Biochemist: The target is an Arm DNA-binding domain-containing protein from an unclassified Mucilaginibacter, possibly just one domain of it: MKTSQSFRVYFTIKSDKAKDGRAPLYAAVTVNKEKAFIALKQQISLSIWDFGKGAAKGTRDESRTVNAYLDEVRLSLGNCYKELLLKG

The starting binder is an antibody Fv: VH: EVQLVESGGGLVQPGGSLRLSCAASGFTFSDTSTHWVRQAPGKGLEWVARINPDTGSTNYADSVKGRFTISADTSKNTAYLQMNSLRAEDTAVYYCARMRDDDYYSNMAYWGQGTLVTVSS VL: DIQMTQSPSSLSASVGDRVTITCRASQDIIFLLAWYQQKPGKAPKLLIYSADSLESGVPSRFSGSGSGTDFTLTISSLQPEDFATYYCQQGRGLTWTFGQGTKVEIK

The two are predicted to dock like this:
């Protein structure tokens, strides 16, 4: 099996697609040098998004719910990547 | 072919107002943003503002917030920059620029040739 | 705002030289970085998007690399038409920002 050693997941928003102060969330995924965006079908308030961390700020319920969801997405994508490596 | 043409630049006194236009032609049917970018004489590029005409979303650089207003008229395929309370440091060539139909990559693929705004007594 | 620090501010090089320009972001911008070329009296022209993707019609001597905070534009063999000013631009934040620019001059 040949492994490339490069798999990263980042979370970002597209603020120019915002409506009523909420913007859609995306996962940005890199495998080696290949890049893709995956829409997460969720929106988040611009006021609670931390661009530098790629996560919601603070400990309020909305922020905790979003960050738990992002953790689940990261885990799911990581599992998909591991499955592809085992097949290949 | 996508083309962007700026107009409305000129000489204006400090405290004055000016409205710039950015007319787009060619292919355009997306919800991607139009941007204004300025360049003072002999200086680098400074991002000014953006508008997504589909969502109405706008953002401004701190240097112009409260003085400039970006808008769009989708029926005319035209974006506008209303500049009020102009200052000498607003003197620049103003470019309009546009994202490609897919805005995931956050870059400006199309640029106009610019219009000069001079703010001087 | 995410600040972009570009270096050097200027350089002199000969035709055929390998030229490297760097750009550093004050925060992680993943791969949301573009490089532009600007010649005097002209609008900027997009060269590289997504840190390392070559824009259609741009010669293959141009290449980009990096992710996160540190990025590089390389011209593998400088040509006469490459003498220009180069800018990096981040597109992750609410506001977008450019580096200060790098002027590439002959000799």

How does it sit?

Structural biologist: All structures and binding outcomes here are computed predictions, not measurements. Numbering is sequential along each chain, and binder residues are marked heavy or light.

Heavy CDR1 and CDR2 meet the target loop at S15, D16 and K17. Heavy Y104 and Y105 and light I30 and F31 cover strands bearing target Y10, Y26 and F37. Light D52 pairs with target K35, and light CDR3 reaches target F51. This design is our first incumbent, the one to beat.

Biochemist: The first step is heavy S33→G with heavy R50→W. Which binds more strongly, variant or incumbent?

Structural biologist: The incumbent, by prediction, so it stays. Glycine gives up serine's hydrogen bond to target D16. Tryptophan lies against target S15 and D16 but lacks arginine's hydrogen bond to S15. Bulk seems a poor substitute for hydrogen bonding on this polar loop.

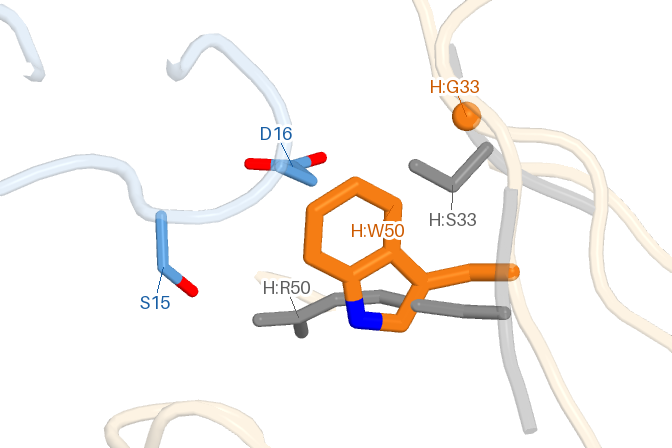
Heavy R50→W and S33→G are shown by target S15 and D16, with old side chains gray, new ones orange and target residues blue. Dashes in these pictures mark polar contacts in a single prediction; the discussion ignores those that don't recur across predictions.

Biochemist: Would heavy S57→N with light R92→Q change binding?

Structural biologist: Yes, it is predicted to strengthen, and both mutations are kept. Heavy N57 trades a hydrogen bond to the target S15 backbone for contact with A18. Light Q92 loses the bond to the target F11 backbone, but keeps the one to F51, rests against that residue and bonds to T12. Either mutation could be responsible.

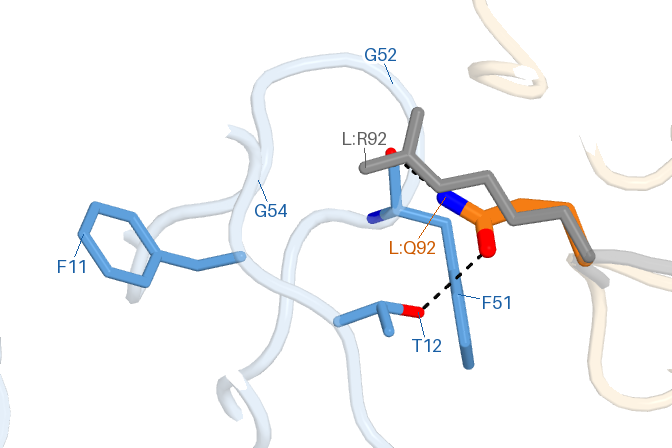
Light R92→Q is shown with target F11, T12, F51, G52 and G54.

Biochemist: After heavy S33→E and light D52→F, how does the binder compare?

Structural biologist: Predicted binding is far worse, and the variant cannot be placed reliably. Heavy S33 only grazes target D16 in the incumbent, and glutamate would bring like charges together. Phenylalanine cannot reproduce light D52's salt bridge to target K35. Both are plausible costs.

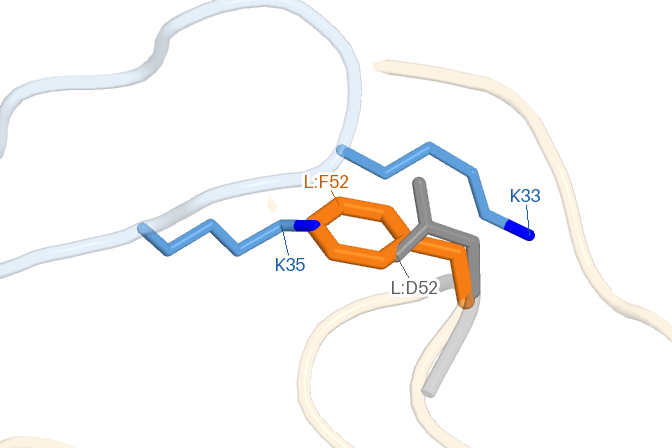
Light D52→F is overlaid on the earlier design's pose, beside target K33 and K35.

Biochemist: Rank heavy N52→Y with light L32→W against the incumbent.

Structural biologist: The variant is predicted to be stronger and takes over. Heavy Y52 exchanges a hydrogen bond to the target D16 backbone for packing across D16 and K17. Light W32 reaches target T12 and F37, where leucine only skims F37. The larger rings probably fill spare space.

Elsewhere, heavy R50 gains a salt bridge to target D16, and heavy N57 bonds to the target backbone at D16 and A18. Hydrogen bonds from heavy Y104 to target K14 and light Q92 to target T12 disappear, as does light F31's contact with target T30.

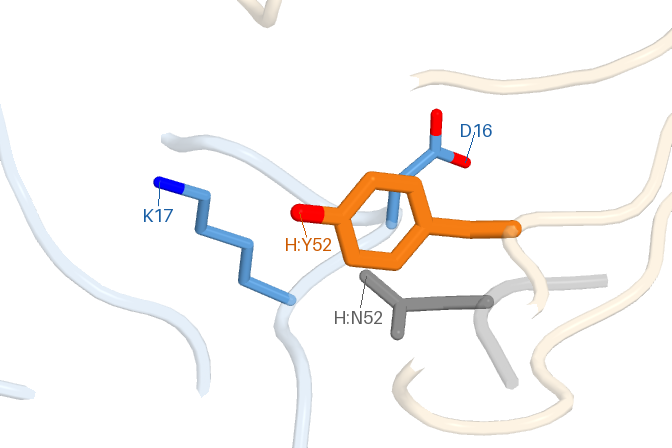
Heavy N52→Y is shown with target D16 and K17.

Biochemist: Would heavy Y52→R with light S50→P bind any differently?

Structural biologist: Yes, far more weakly in the prediction, with no dependable arrangement. Arginine removes the ring lying on target D16 and K17, while proline may distort the light loop beside target K35. Neither is kept.

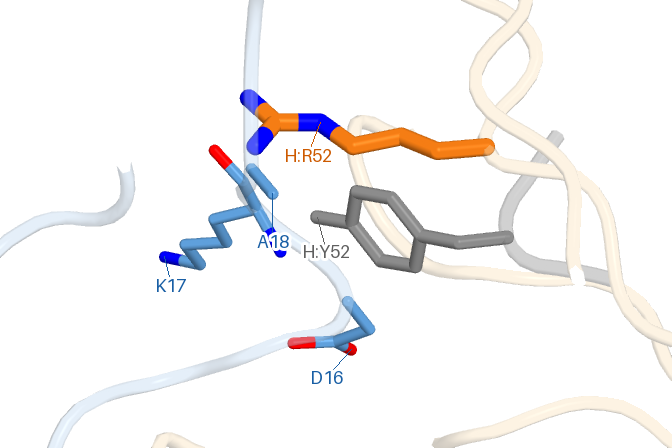
Heavy Y52→R is shown with target D16, K17 and A18.

Biochemist: Following heavy R50→V and heavy Y105→I, how does binding compare?

Structural biologist: It is computed to be far worse, and the pose is uncertain. Valine cannot supply arginine's hydrogen bond to target S15 or salt bridge to D16. Isoleucine may also fit target F37 less well than tyrosine's ring does.

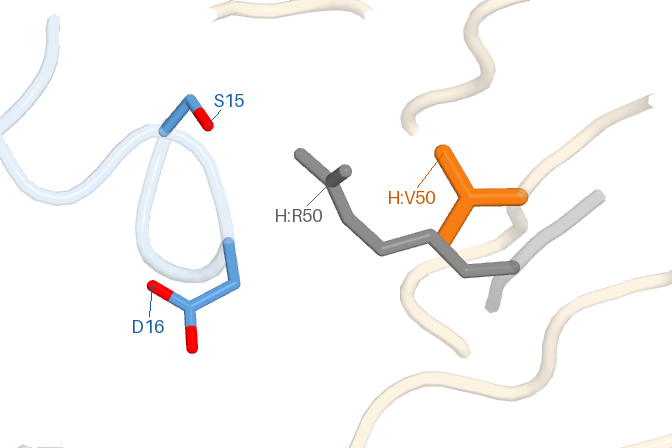
Heavy R50→V is shown with target S15 and D16.

Biochemist: Which is stronger, the incumbent or heavy N59→Q with light F31→Y?

Structural biologist: The incumbent, by a wide predicted margin. Heavy N59 hardly meets target D16, whereas light F31 nestles among target Y10, A28, K35 and F37. An added hydroxyl might be hard to bury there, but the variant has no trustworthy structure to show it, and glutamine may contribute.

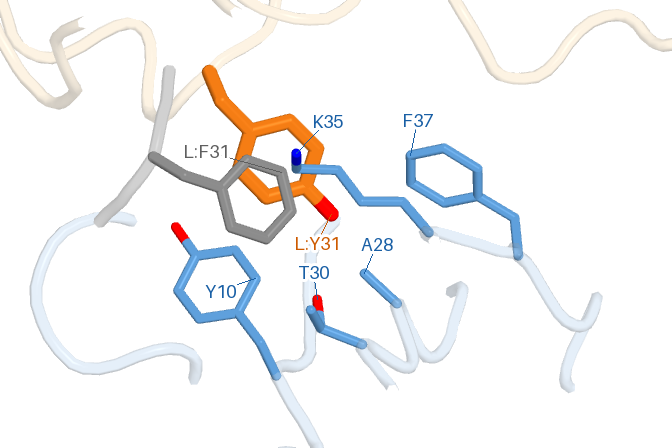
Light F31→Y is shown with target Y10, A28, T30, K35 and F37.

Biochemist: Does light S50→T alone make a difference?

Structural biologist: Yes, modelled binding is stronger, making this the incumbent. Serine simply rests against target K35. Threonine keeps that contact and adds side-chain and backbone hydrogen bonding, perhaps because its methyl group steadies a suitable orientation. Heavy Y104 also recovers its backbone bond to target K14.

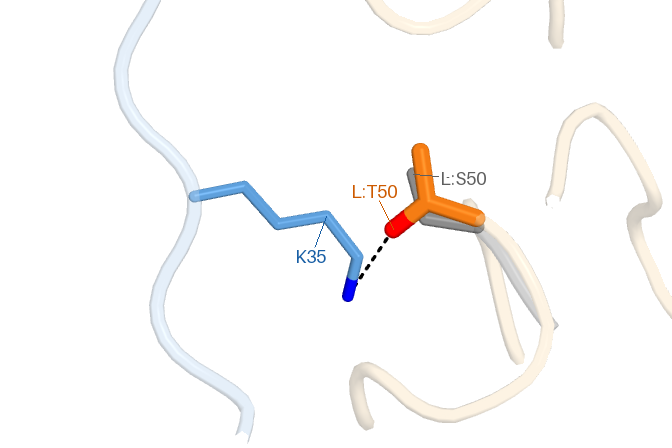
Light S50→T is shown with target K35.

Biochemist: How does the binder fare after heavy S33→H and light D52→S?

Structural biologist: Far worse, by prediction, without a settled placement. Serine removes the charge pairing light D52 with target K35 and may lose its contact with target K33. Histidine could crowd target D16, which heavy S33 only brushes. The same positions change together in step three, so their effects remain entangled.

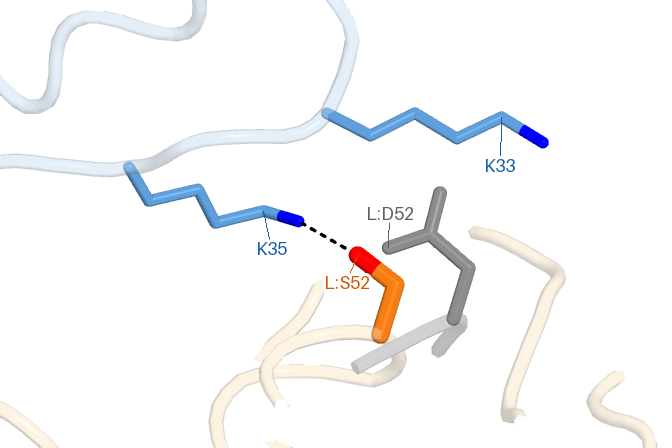
Light D52→S is shown with target K33 and K35.

Biochemist: How does light D28→Y with light G93→F rank against the incumbent?

Structural biologist: The incumbent is expected to bind far more strongly, and the variant's position is unresolved. Light D28 lies against target G52, and light G93 just reaches target F51. Large rings may not fit there, or the light loop may need glycine's flexibility.

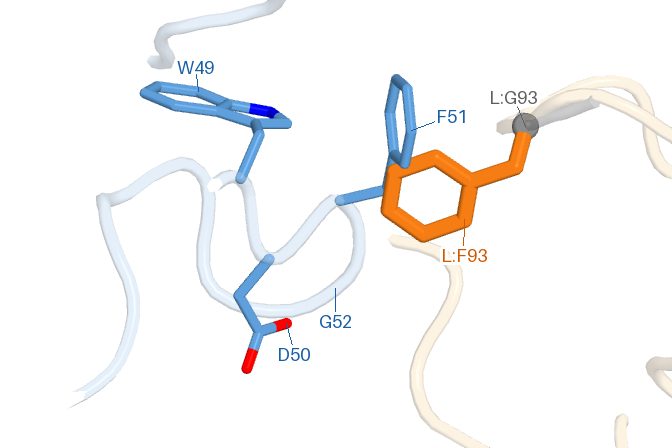
Light G93→F is overlaid on the earlier design's pose, beside target W49, D50, F51 and G52.

Biochemist: Would heavy Y104→S with light I30→L alter binding?

Structural biologist: Yes, it is predicted to weaken greatly. Heavy Y104 spans target K14, Y26 and F37, with a backbone bond to K14; serine retains only the F37 contact. Light L30 meets target Y10 just as isoleucine does. That points toward the lost tyrosine, although this step doesn't isolate it.

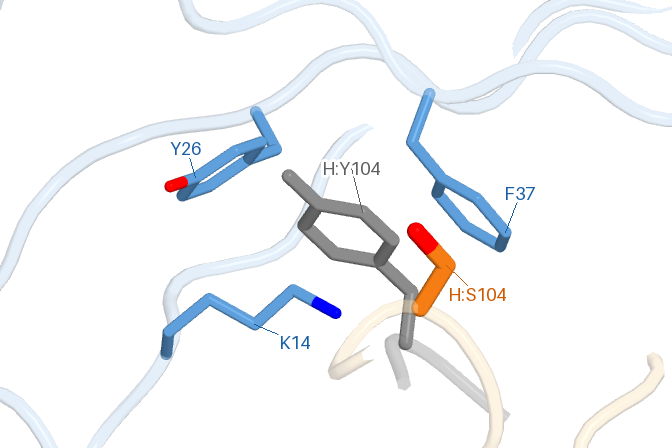
Heavy Y104→S is shown with target K14, Y26 and F37.

Biochemist: After heavy Y52→N and light W32→L, where does the binder stand?

Structural biologist: Its computed binding is worse, so the rings stay. Asparagine hydrogen-bonds to target D16 but loses K17, and leucine scarcely reaches target K14 and F37, where tryptophan covers T12 and F37. Heavy R50 also loses its bond to target S15 and salt bridge to D16. Contacts regained by light Q92 and L94 apparently don't compensate.

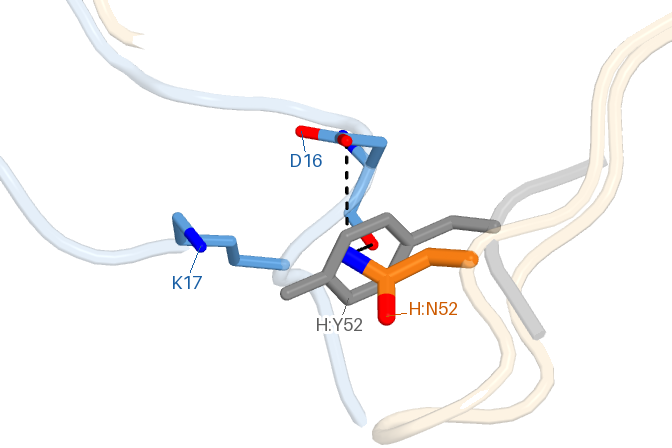
Heavy Y52→N is shown with target D16 and K17.

Biochemist: Which binds more strongly, light I30→F with light S53→N or the incumbent?

Structural biologist: The variant is predicted to, and both mutations carry forward. Light F30 keeps contact with target Y10 and extends to G52 and G54, glycines whose exposed backbone can suit a flat ring. Light N53 keeps serine's hydrogen bond to target K35 and adds one to the K33 backbone. Together these seem to outweigh the loss of heavy Y104's bond to target K14 and light T50's side-chain bond to target K35.

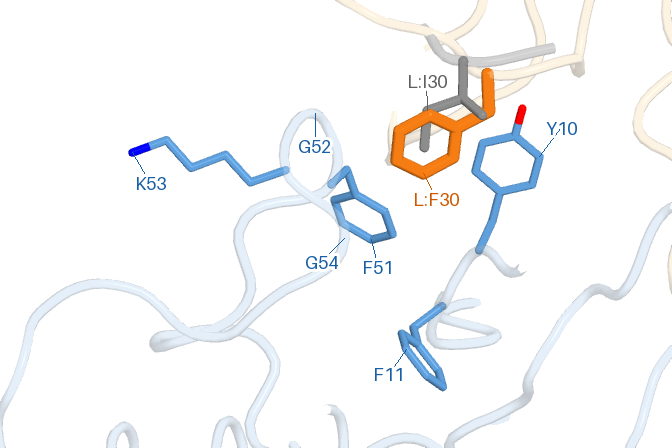
Light I30→F is shown with target Y10, F11, F51, G52, K53 and G54.

Biochemist: Would heavy D103→Q with heavy Y105→V leave binding any different?

Structural biologist: Yes, far weaker as modelled, with no convincing complex. Heavy D103 makes a backbone bond to target K14 and a salt bridge to K17, and neutral glutamine cannot keep that bridge. Valine also removes a ring from beside target F37. Either loss could matter.

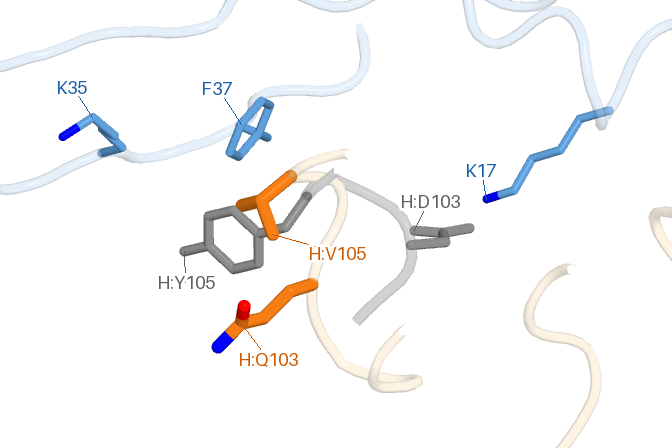
Heavy D103→Q and Y105→V are overlaid on the earlier design's pose, beside target K17, K35 and F37.

Biochemist: Following heavy R50→Y and heavy N59→I, how does the binder compare?

Structural biologist: It is predicted to bind worse. Tyrosine hydrogen-bonds to target S15 and the D16 backbone but forfeits arginine's salt bridge, while isoleucine loses asparagine's marginal touch on D16. Heavy T55 also lets go of target D16 and K17. A looser hold on this loop may outweigh new contacts with target A18 and A28.

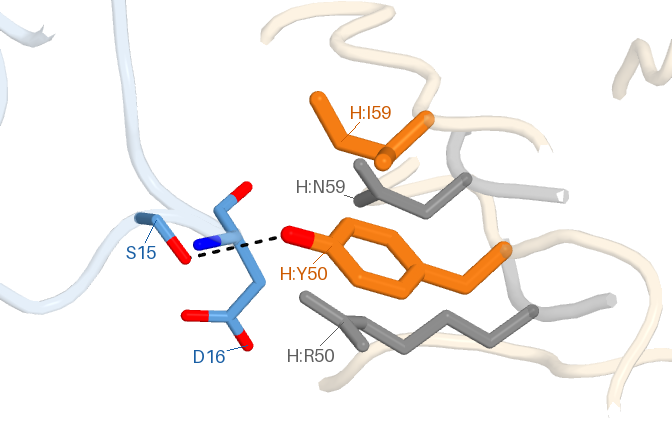
Heavy R50→Y and N59→I are shown with target S15 and D16.

Biochemist: Rank heavy T55→M against the incumbent.

Structural biologist: The incumbent is predicted to be far stronger, and this mutation alone leaves the pose in doubt. Threonine hydrogen-bonds to the target D16 backbone and leans on K17. Methionine has no hydroxyl and is probably too long for that niche.

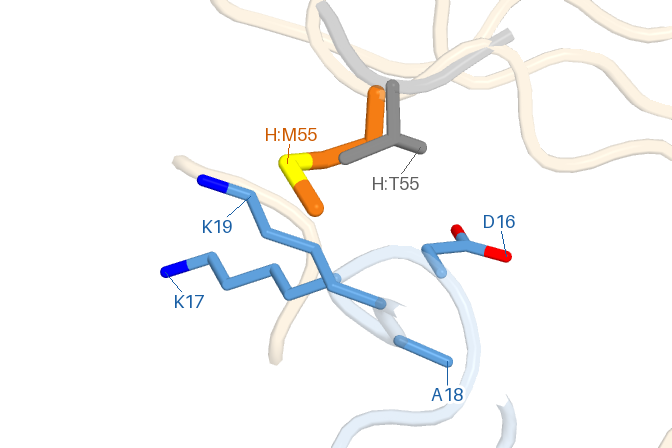
Heavy T55→M is overlaid on the earlier design's pose, beside target D16, K17, A18 and K19.

Biochemist: Which design is best overall?

Structural biologist: The incumbent from step thirteen, carrying heavy N52→Y and S57→N with light I30→F, L32→W, S50→T, S53→N and R92→Q. It is predicted to bind far better than the start, with a confidently modelled interface. Its sequence is: VH: EVQLVESGGGLVQPGGSLRLSCAASGFTFSDTSTHWVRQAPGKGLEWVARIYPDTGNTNYADSVKGRFTISADTSKNTAYLQMNSLRAEDTAVYYCARMRDDDYYSNMAYWGQGTLVTVSS VL: DIQMTQSPSSLSASVGDRVTITCRASQDIFFWLAWYQQKPGKAPKLLIYTADNLESGVPSRFSGSGSGTDFTLTISSLQPEDFATYYCQQGQGLTWTFGQGTKVEIK

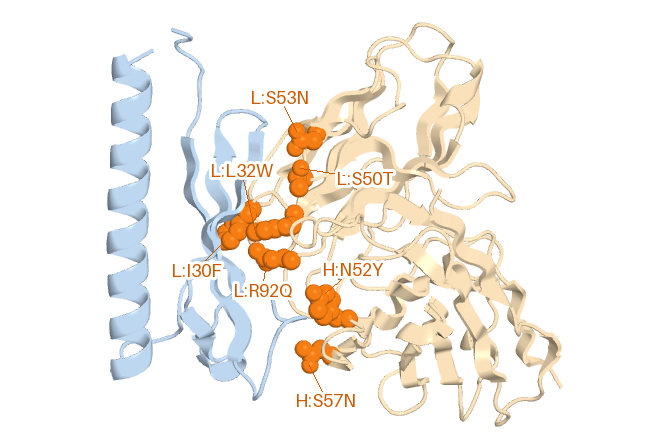
The whole final complex is shown with the target pale blue, the binder pale orange and side chains that differ from the start as orange spheres.

Biochemist: What does this target want from a binder?

Structural biologist: Along the target loop from S15 to A18, the predictions favor complementary charges and compact hydrogen bonders: heavy R50 opposite target D16, heavy D103 opposite target K17, and heavy T55 and N57 on the backbone, with heavy Y52's ring alongside.

Across the target strands bearing Y10, T12, Y26 and F37, they favor aromatics at light 30, 31 and 32 and heavy 104 and 105. Target K35 suits an acid at light 52 flanked by polar light T50 and N53, while light Q92 and L94 cover target F51.

They disfavor removing those charges, shrinking those rings or putting methionine at heavy 55. Larger residues at heavy 33, proline at light 50, tyrosine at light 31 and rings at light 28 and 93 are also suspect. Only light S50→T and heavy T55→M occur alone, so the other preferences rest on paired mutations and modelled contacts.